# Antibody variants against a thioesterase superfamily protein

Target, a thioesterase superfamily protein from Enterobacterales: MRDASWRAEIERVVSFHDCDPMGVVWDGNYFRYFEVAREALLRSINYSYAEMSASGYVWPVVDTRVKYRLPLRCEEAIRVEASISEYENRLRIDYVIRNAAGQVTTKAHTLQVAFSASTQQMCFVSPDILLQRLGVSSLFVCSACC

Starting antibody Fv, numbered sequentially along each chain: VH: QVQLQESGPGLVKPSETLSLTCTVSGFSISSSDLHWVRQAPGKGLEWLGVISGSGSANYNTPFTSRLTISVDTSKNQFSLKLSSVTAADTAVYYCAREEGDVLLHWGQGTLVTVSS VL: EIVLTQSPDFQSVTPKEKVTITCRASQSVKDFLHWYQQKPDQSPKLLIKHATELASGIPSRFSGSGSGTDFTLTINSLEAEDAATYYCQQDSSLPFTFGQGTKLEIK

Structure prediction before any mutation:
């Protein structure tokens, strides 16, 4: 289930430092764009990386998928939107990049799974703290939750 | 609940403009990527272009000079205009919506014949 | 532009047989390859998304495999209603492209 409040958007201009000799953003620099948008999204729900750590969890990225449908070019203004699409068993964040013309150039997602610092185990049911920060009710008591 | 329905004239004269509308329901057009795909009789599928809810479009290369895709969010419609048509543009035209980053929802299609 | 080449173009099959259709991409599309079924006078219907994921409501006799450039659609026990044309499609990059189609008929 998606909520309109579970999204954030950042704007930036592609710098020369992001680009390869052909004048387009090389694949690795897209992850930086996703990270900045993800950080803005997590801050907007009051569950930043610092708050994740304080709650006793780290949230490693366990999978990333990227569709590079159109290239991004040097000096182009871009908008990067991040939104939460799954949260119950993993945190899935979807990303959309738009160029200056408003065209969608990139679609991606990351998957994160909570890792409990106290038990040293991956949590295949997301910790209740995530549901609280999203403003959704915990639907069950789970002994397998970390 | 998601529905797409193509509409427009079934017959268009050569050199004129083919104009189609896709009326949508069950989703927000402003947050959707919406596509046009066509299929000539007895042939395969050909992607024409996409428009975002913001009104920004991208067209398949052979059509960039003749094709316009537009959206009217107040009417829950998006449209296709293809100028300077020939018999080669005779096809069934489909509108389709991306969901989960795939073309999941398709209209039923409408046949457009280009004939003198 | 990424060209998708399907094989075979046509196949006539007996019910209950296993059917395999292949799709080869001219360059890697990773797993951004999807399969559609189209029956006469109908719109395409999504069967498999992202190479291997069965779409909602699709019978389990359909499965997909592959990644990169070589992909396979399998129908493990063909039913009469499976007579249709099958298309692969990539959305790894614009423009979207489709394979030329594979027509299955039932004997």
């Amino acid at each position: 289930m998606r909520d309109a409040s579970w999204r954030a958007e950042i704007e930036r201009v592609v710098s020369f430092h992001d680009c390869d000799p052909m004048g387009v953003v090389w694949d690795g620099n897209y992850f930086r764009y996703f990270e900045v948008a993800r950080e803005a999204l997590l801050r907007s729900i009051n569950y930043s990386y610092a708050e994740m750590s304080a709650s006793g969890y780290v949230w490693p990225v366990v999978d990333t998928r990227v569709k590079y449908r159109l290239p991004l070019r040097c000096e182009e203004a871009i908008r990067v939107e991040a939104s939460i699409s799954e949260y119950e068993n993993r945190l899935r964040i979807d990303y959309v990049i738009r160029n200056a013309a408003g065209q969608v150039t990139t679609k991606a997602h990351t998957l994160q799974v909570a890792f409990s610092a106290s038990t040293q185990q991956m949590c295949f049911v997301s910790p209740d703290i995530l549901l609280q920060r999203l403003g959704v009710s915990s639907l069950f008591v789970c002994s397998a939750c970390c | 609940q998601v529905q797409l329905q193509e509409s427009g004239p079934g017959l268009v004269k050569p050199s004129e403009t083919l104009s189609l509308t896709c009326t949508v329901s069950g989703f927000s057009i402003s947050s959707s990527d919406l596509h046009w795909v066509r299929q000539a009789p007895g042939k395969g599928l050909e992607w024409l272009g996409v428009i975002s809810g913001s009104g920004s479009a991208n067209y398949n290369t052979p059509f960039t000079s003749r094709l316009t895709i537009s959206v009217d969010t107040s009417k829950n419609q998006f449209s296709l205009k293809l100028s300077s048509v020939t018999a080669a543009d005779t096809a069934v035209y489909y509108c389709a919506r991306e969901e989960g980053d795939v073309l999941l929802h398709w209209g039923q299609g409408t046949l457009v014949t280009v004939s003198s | 532009e990424i060209v998708l080449t399907q094989s075979p173009d046509f196949q006539s099959v007996t019910p209950k047989e296993k059917v395999t259709i292949t799709c080869r991409a001219s360059q890697s599309v990773k797993d951004f390859l999807h399969w559609y079924q189209q029956k006469p006078d109908q719109s395409p219907k999504l069967l498999i998304k992202h190479a291997t994921e069965l779409a909602s409501g699709i019978p389990s006799r359909f499965s997909g495999s592959g990644s990169g450039t070589d992909f396979t659609l399998t129908i493990n026990s063909l039913e009469a209603e499976d007579a249709a044309t099958y298309y692969c499609q990539q959305d790894s990059s614009l423009p979207f492209t489709f394979g030329q189609g594979t027509k299955l008929e039932i004997k």

All structures and outcomes here are computed predictions, untested by experiment.

## Step 1: heavy-chain N58E + light-chain F96Y

Heavy-chain N58 grazes target L70 and Q103, while light-chain F96 rests against target R69. How do glutamate and tyrosine compare with the template, the best design so far?

Result: Predicted binding is much weaker, with no reliable pose, so the starting design remains the template. The added charge or hydroxyl may suit these contacts poorly.

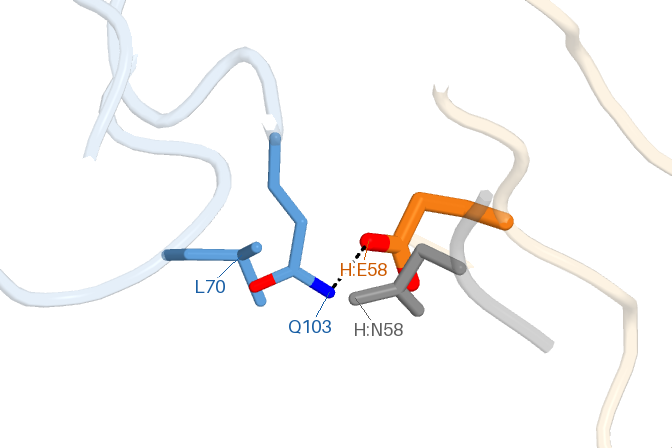
Heavy-chain N58E beside target L70 and Q103, with the old side chain gray, the new orange and target residues blue. The close-ups each come from a single predicted structure, whose polar contacts are dashed; some don't hold up in repeat predictions, and the text doesn't count them.

## Step 2: heavy-chain N58S + E98R

Heavy-chain E98, in CDR-H3, forms salt bridges with target R69 and K107. What follows from arginine here and serine at the peripheral N58?

Result: The pair is predicted to be severely damaging. Its contacts are uncertain, but arginine probably repels both former partners.

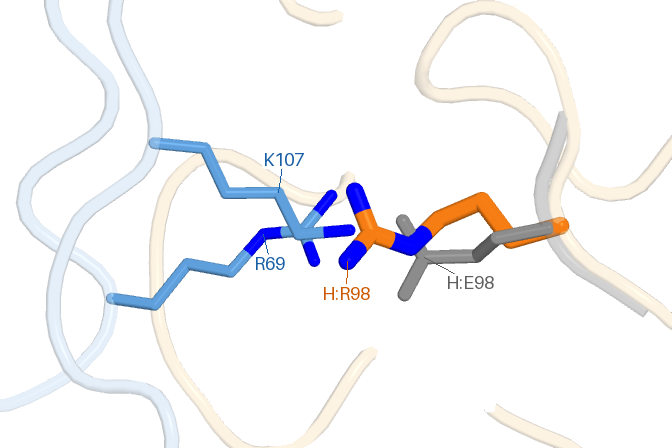
Heavy-chain E98R, overlaid on the template's pose, near target R69 and K107.

## Step 3: heavy-chain E98D + D101N

Like E98, heavy-chain D101 pairs with target K107; it also makes backbone hydrogen bonds to K67 and R69. What if E98 shortens and D101 becomes neutral?

Result: Expect a much weaker binder, without a dependable pose. Lost reach or lost charge could be responsible.

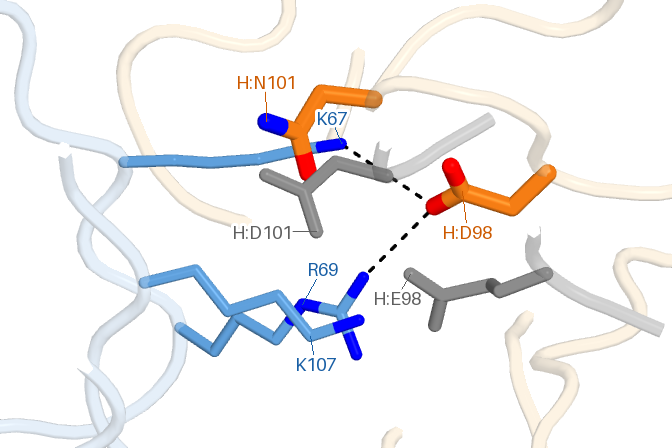
Heavy-chain E98D + D101N with target K67, R69 and K107.

## Step 4: light-chain H50F

Light-chain H50, in CDR-L2, hydrogen-bonds to target K67. How does phenylalanine fare?

Result: Predicted binding is far weaker and the placement unclear, plausibly because phenylalanine lacks histidine's hydrogen-bonding nitrogens.

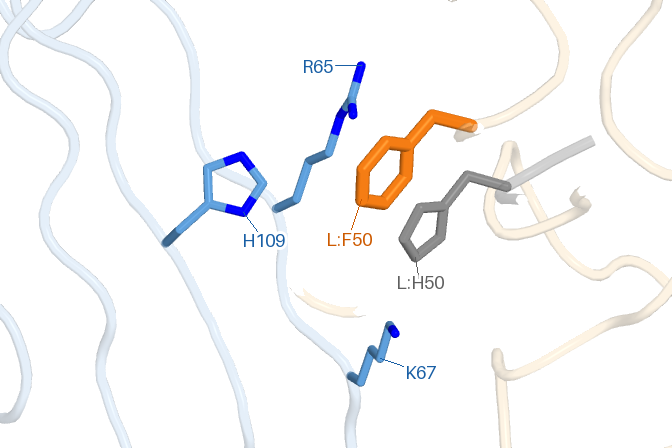
Light-chain H50F with target R65, K67 and H109.

## Step 5: heavy-chain S56Y

Heavy-chain S56, in CDR-H2, hydrogen-bonds to the target's A101 backbone and lies against G102 and Q103. What does tyrosine do here?

Result: It is predicted to be highly damaging, and no trustworthy pose emerges. The ring may crowd this target loop.

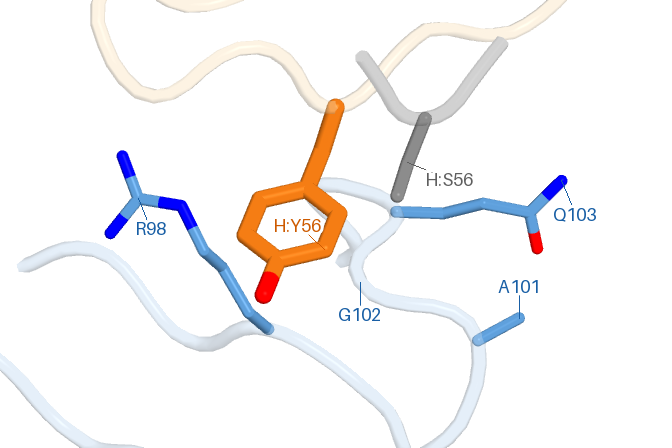
Heavy-chain S56Y beside target A101, G102 and Q103.

## Step 6: light-chain H50A + F96L

Light-chain H50 and F96 meet target K67 and R69, respectively. What happens when both rings give way to aliphatic groups?

Result: Predicted binding is much weaker, with uncertain geometry. Alanine cannot keep the hydrogen bond, and leucine may cover arginine less well.

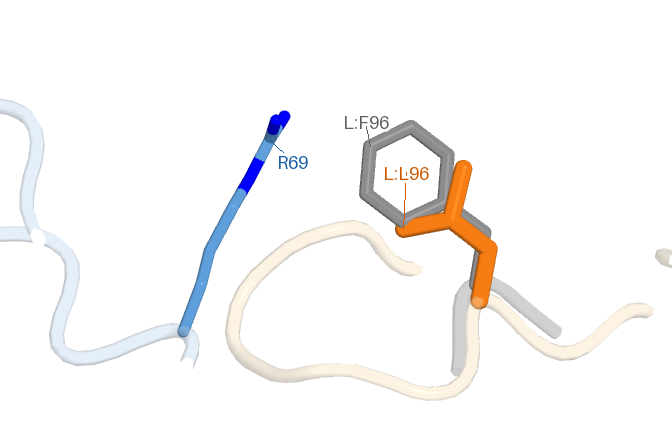
Light-chain F96L beside target R69.

## Step 7: heavy-chain S54G + light-chain D91R

Heavy-chain S54 skims target G102, while light-chain D91, in CDR-L3, forms salt bridges with target K67 and R69. How do glycine and arginine compare?

Result: This is expected to be a far weaker binder. It cannot be placed reliably, though repulsion from the reversed charge is a likely contributor.

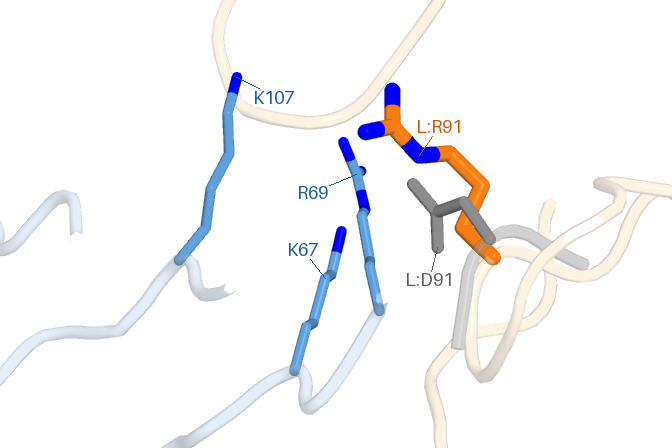
Light-chain D91R, overlaid on the template's pose, near target K67, R69 and K107.

## Step 8: light-chain F32Y + D91A

Light-chain F32, in CDR-L1, lies against target V66 and K67. What if it gains a hydroxyl while D91, partner of target K67 and R69, becomes alanine?

Result: The changes are predicted to be very damaging, leaving the pose unresolved. The missing acid may matter, but neither change is isolated.

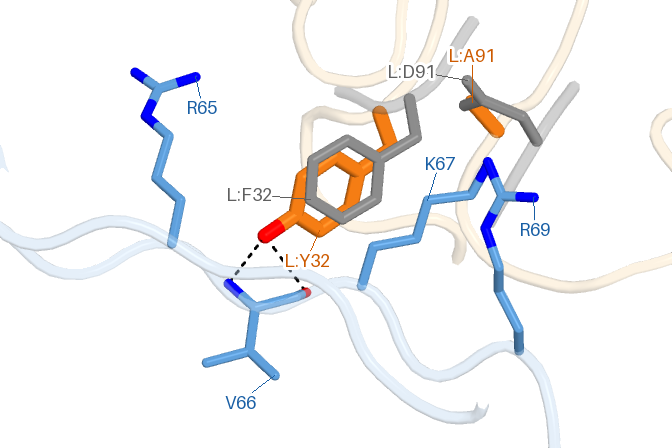
Light-chain F32Y + D91A with target V66, K67 and R69.

## Step 9: heavy-chain E98G + light-chain D91T

Both acids pair with target R69. What is the effect of glycine and threonine?

Result: Predicted binding is far weaker, with no clear arrangement. Removing both charges presumably leaves that arginine poorly compensated.

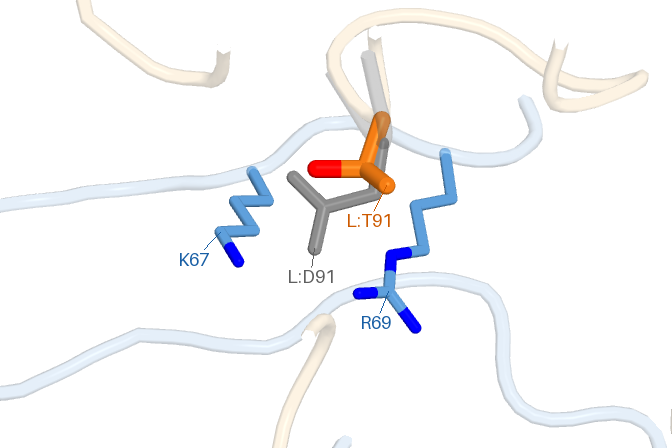
Light-chain D91T, overlaid on the template's pose, near target K67 and R69.

## Step 10: light-chain D91E

Light-chain D91 sits directly against target K67 and R69. How does a longer acid fare?

Result: A much weaker binder is expected, its contacts undetermined. Since the charge is unchanged, side-chain length appears to matter.

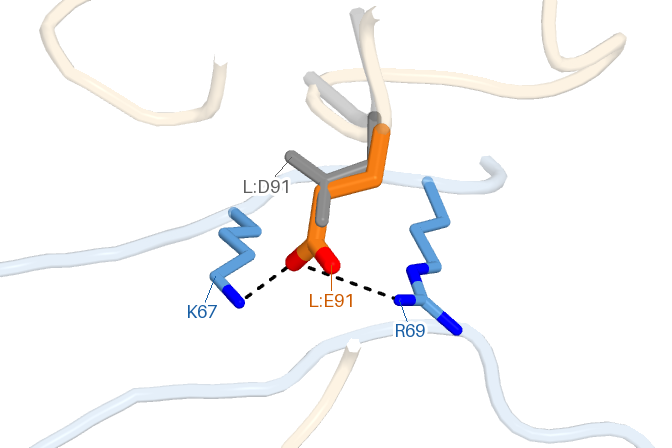
Light-chain D91E with target K67 and R69.

## Step 11: heavy-chain D33E

Heavy-chain D33, in CDR-H1, forms a salt bridge with target K107. What does lengthening this acid do?

Result: Predicted binding is stronger, and the variant becomes the template. E33 trades the salt bridge for contact with target V104, while heavy-chain S56 loses its packing against target Q103. The extra methylene may supply useful nonpolar contact.

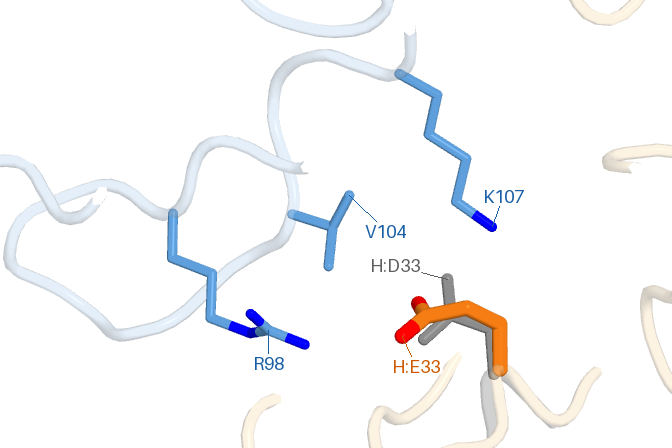
Heavy-chain D33E with target R98, V104 and K107.

## Step 12: heavy-chain S52Y + light-chain F32Q

Heavy-chain S52, in CDR-H2, hardly reaches target G102, and light-chain F32 covers target V66 and K67. How do tyrosine and glutamine compare?

Result: The pair is predicted to be advantageous and enters the template. Y52 lies against target Q103 and V104; Q32 hydrogen-bonds to the target's V66 backbone while still touching K67. Either new interaction could explain the gain.

Elsewhere, heavy-chain E33 replaces D101 in a salt bridge with target K107, and heavy-chain S54 and G100 gain hydrogen bonds to target A101 and K107, respectively. Heavy-chain A57 loses its bond to target Q103.

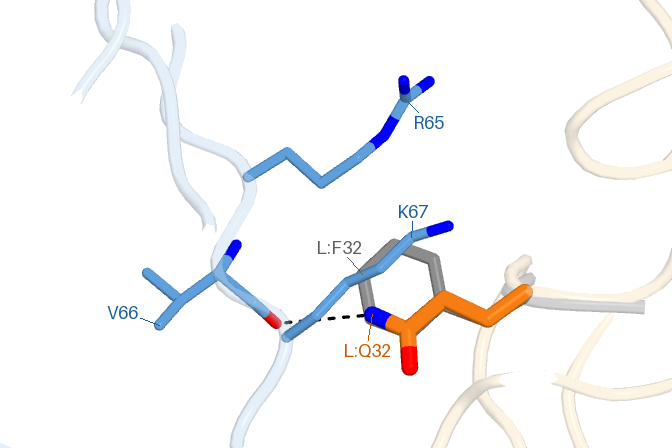
Light-chain F32Q with target R65, V66 and K67.

## Step 13: heavy-chain S54L + D101W

Heavy-chain S54 now bonds to the target's A101 backbone, and D101 pairs with target K67. What happens with leucine and tryptophan?

Result: Predicted binding is much weaker, without a credible pose, so the template stands. Hydrophobic bulk probably disrupts these polar contacts.

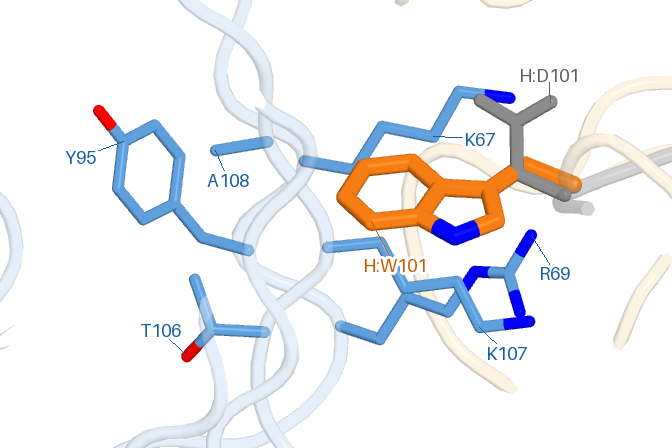
Heavy-chain D101W, overlaid on the template's pose, near target K67, R69 and K107.

## Step 14: heavy-chain D101E + light-chain D91Q

Both aspartates engage target K67 and R69. What if both lengthen and only the heavy-chain one stays charged?

Result: The combination is predicted to be severely damaging, with placement in doubt. Short acids may fit best here, as step 10 suggests for light-chain D91.

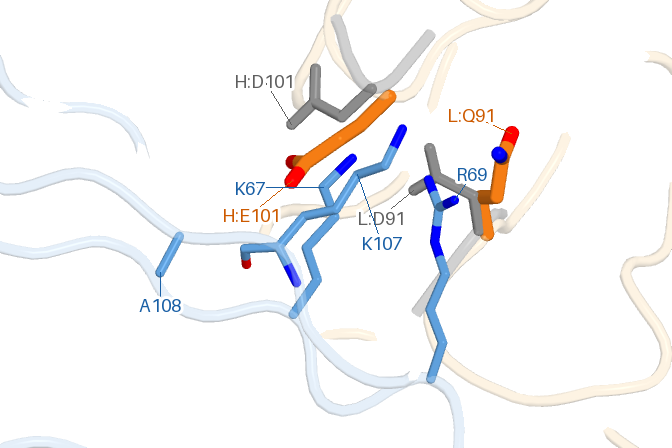
Heavy-chain D101E + light-chain D91Q, overlaid on the template's pose, near target K67, R69 and K107.

## Step 15: heavy-chain Y52I

Heavy-chain Y52 rests on target Q103 and V104. How does isoleucine compare?

Result: Expect a far weaker binder, with no settled pose. A branched side chain may fit poorly where serine or a flat ring is accommodated.

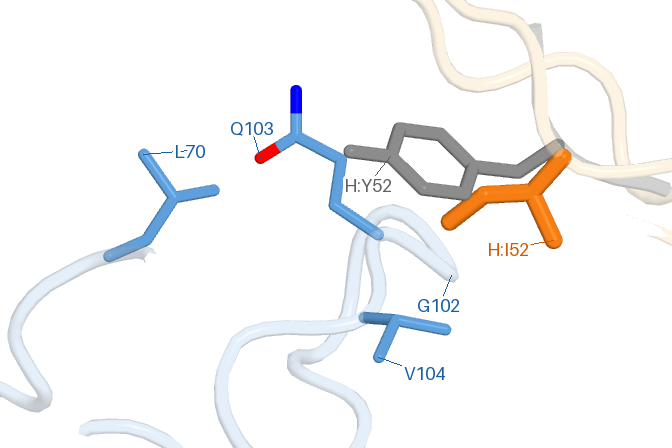
Heavy-chain Y52I, overlaid on the template's pose, near target Q103 and V104.

## Step 16: heavy-chain S56Q

In this template, heavy-chain S56 hydrogen-bonds to target Q103. What does a longer polar side chain do?

Result: Predicted binding is much weaker. Q56 leans on target A101, while heavy-chain E33 loses contact with target V104, and heavy-chain S54 and G100 lose their hydrogen bonds. New interactions with target K67 and K107 apparently cannot compensate. As with tyrosine, size is the likely problem.

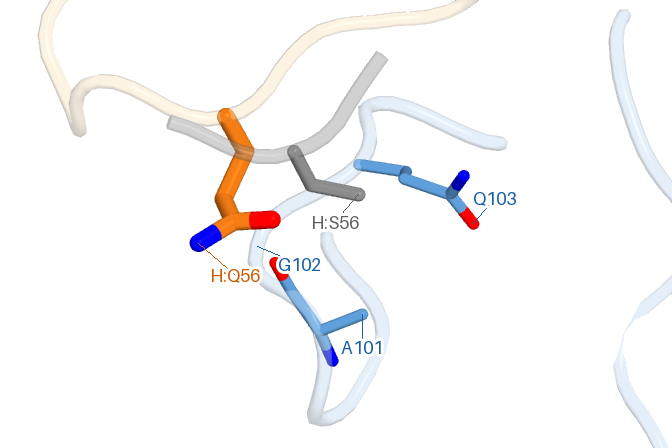
Heavy-chain S56Q beside target A101, G102 and Q103.

## Step 17: heavy-chain E33D + light-chain S93K

Heavy-chain E33 touches target V104 and pairs with K107; light-chain S93, in CDR-L3, only brushes target R69. What follows from restoring aspartate and introducing lysine?

Result: Predicted binding is much stronger, and both changes are kept. D33 retains the salt bridge but leaves target V104, and K93 hydrogen-bonds to the target's Y68 backbone. Heavy-chain S54 shifts its bond from target A101 to G102, and S56 bonds to both backbones. Lysine's reach may help, and aspartate may suit the surroundings altered in step 12, but their contributions cannot be separated.

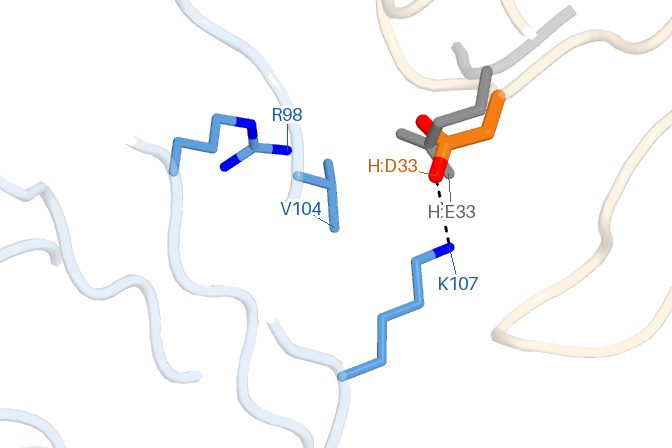
Heavy-chain E33D with target R98, V104 and K107.

## Heavy-chain S52Y + light-chain F32Q + S93K

The best design overall carries these net changes and is expected to be a far stronger binder than the start: VH: QVQLQESGPGLVKPSETLSLTCTVSGFSISSSDLHWVRQAPGKGLEWLGVIYGSGSANYNTPFTSRLTISVDTSKNQFSLKLSSVTAADTAVYYCAREEGDVLLHWGQGTLVTVSS VL: EIVLTQSPDFQSVTPKEKVTITCRASQSVKDQLHWYQQKPDQSPKLLIKHATELASGIPSRFSGSGSGTDFTLTINSLEAEDAATYYCQQDSKLPFTFGQGTKLEIK

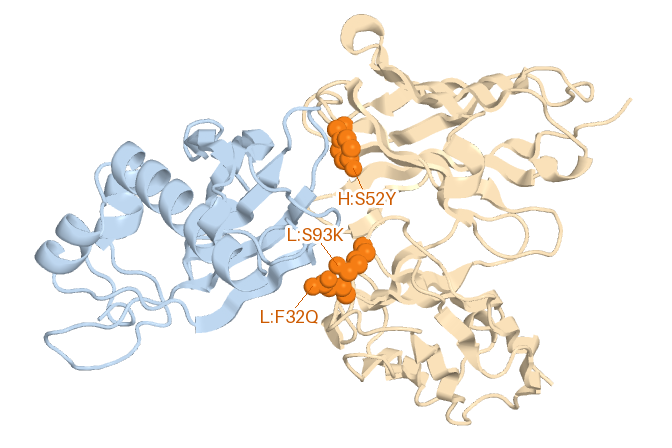
The final complex, with the target pale blue, the binder pale orange and side chains differing from the start as orange spheres.

## What this target wants from a binder

The predictions favor acids facing the target's basic residues: light-chain D91 at K67 and R69, heavy-chain E98 at R69 and K107, heavy-chain D101 at K67, and heavy-chain D33 at K107. Light-chain D31 and E53 pair with target R65, though neither is varied.

Around these, they favor aromatic rings at heavy-chain Y52 and light-chain F96, hydrogen-bonding side chains at light-chain Q32, H50 and K93, and small serines at heavy-chain S54 and S56, beside the target's A101–Q103 loop. Several of these preferences rest only on paired changes.

Single changes argue against lengthening light-chain D91, putting phenylalanine at light-chain H50, enlarging heavy-chain S56 or replacing heavy-chain Y52 with isoleucine. Paired changes also suggest avoiding neutralized or reversed charges at the central acids.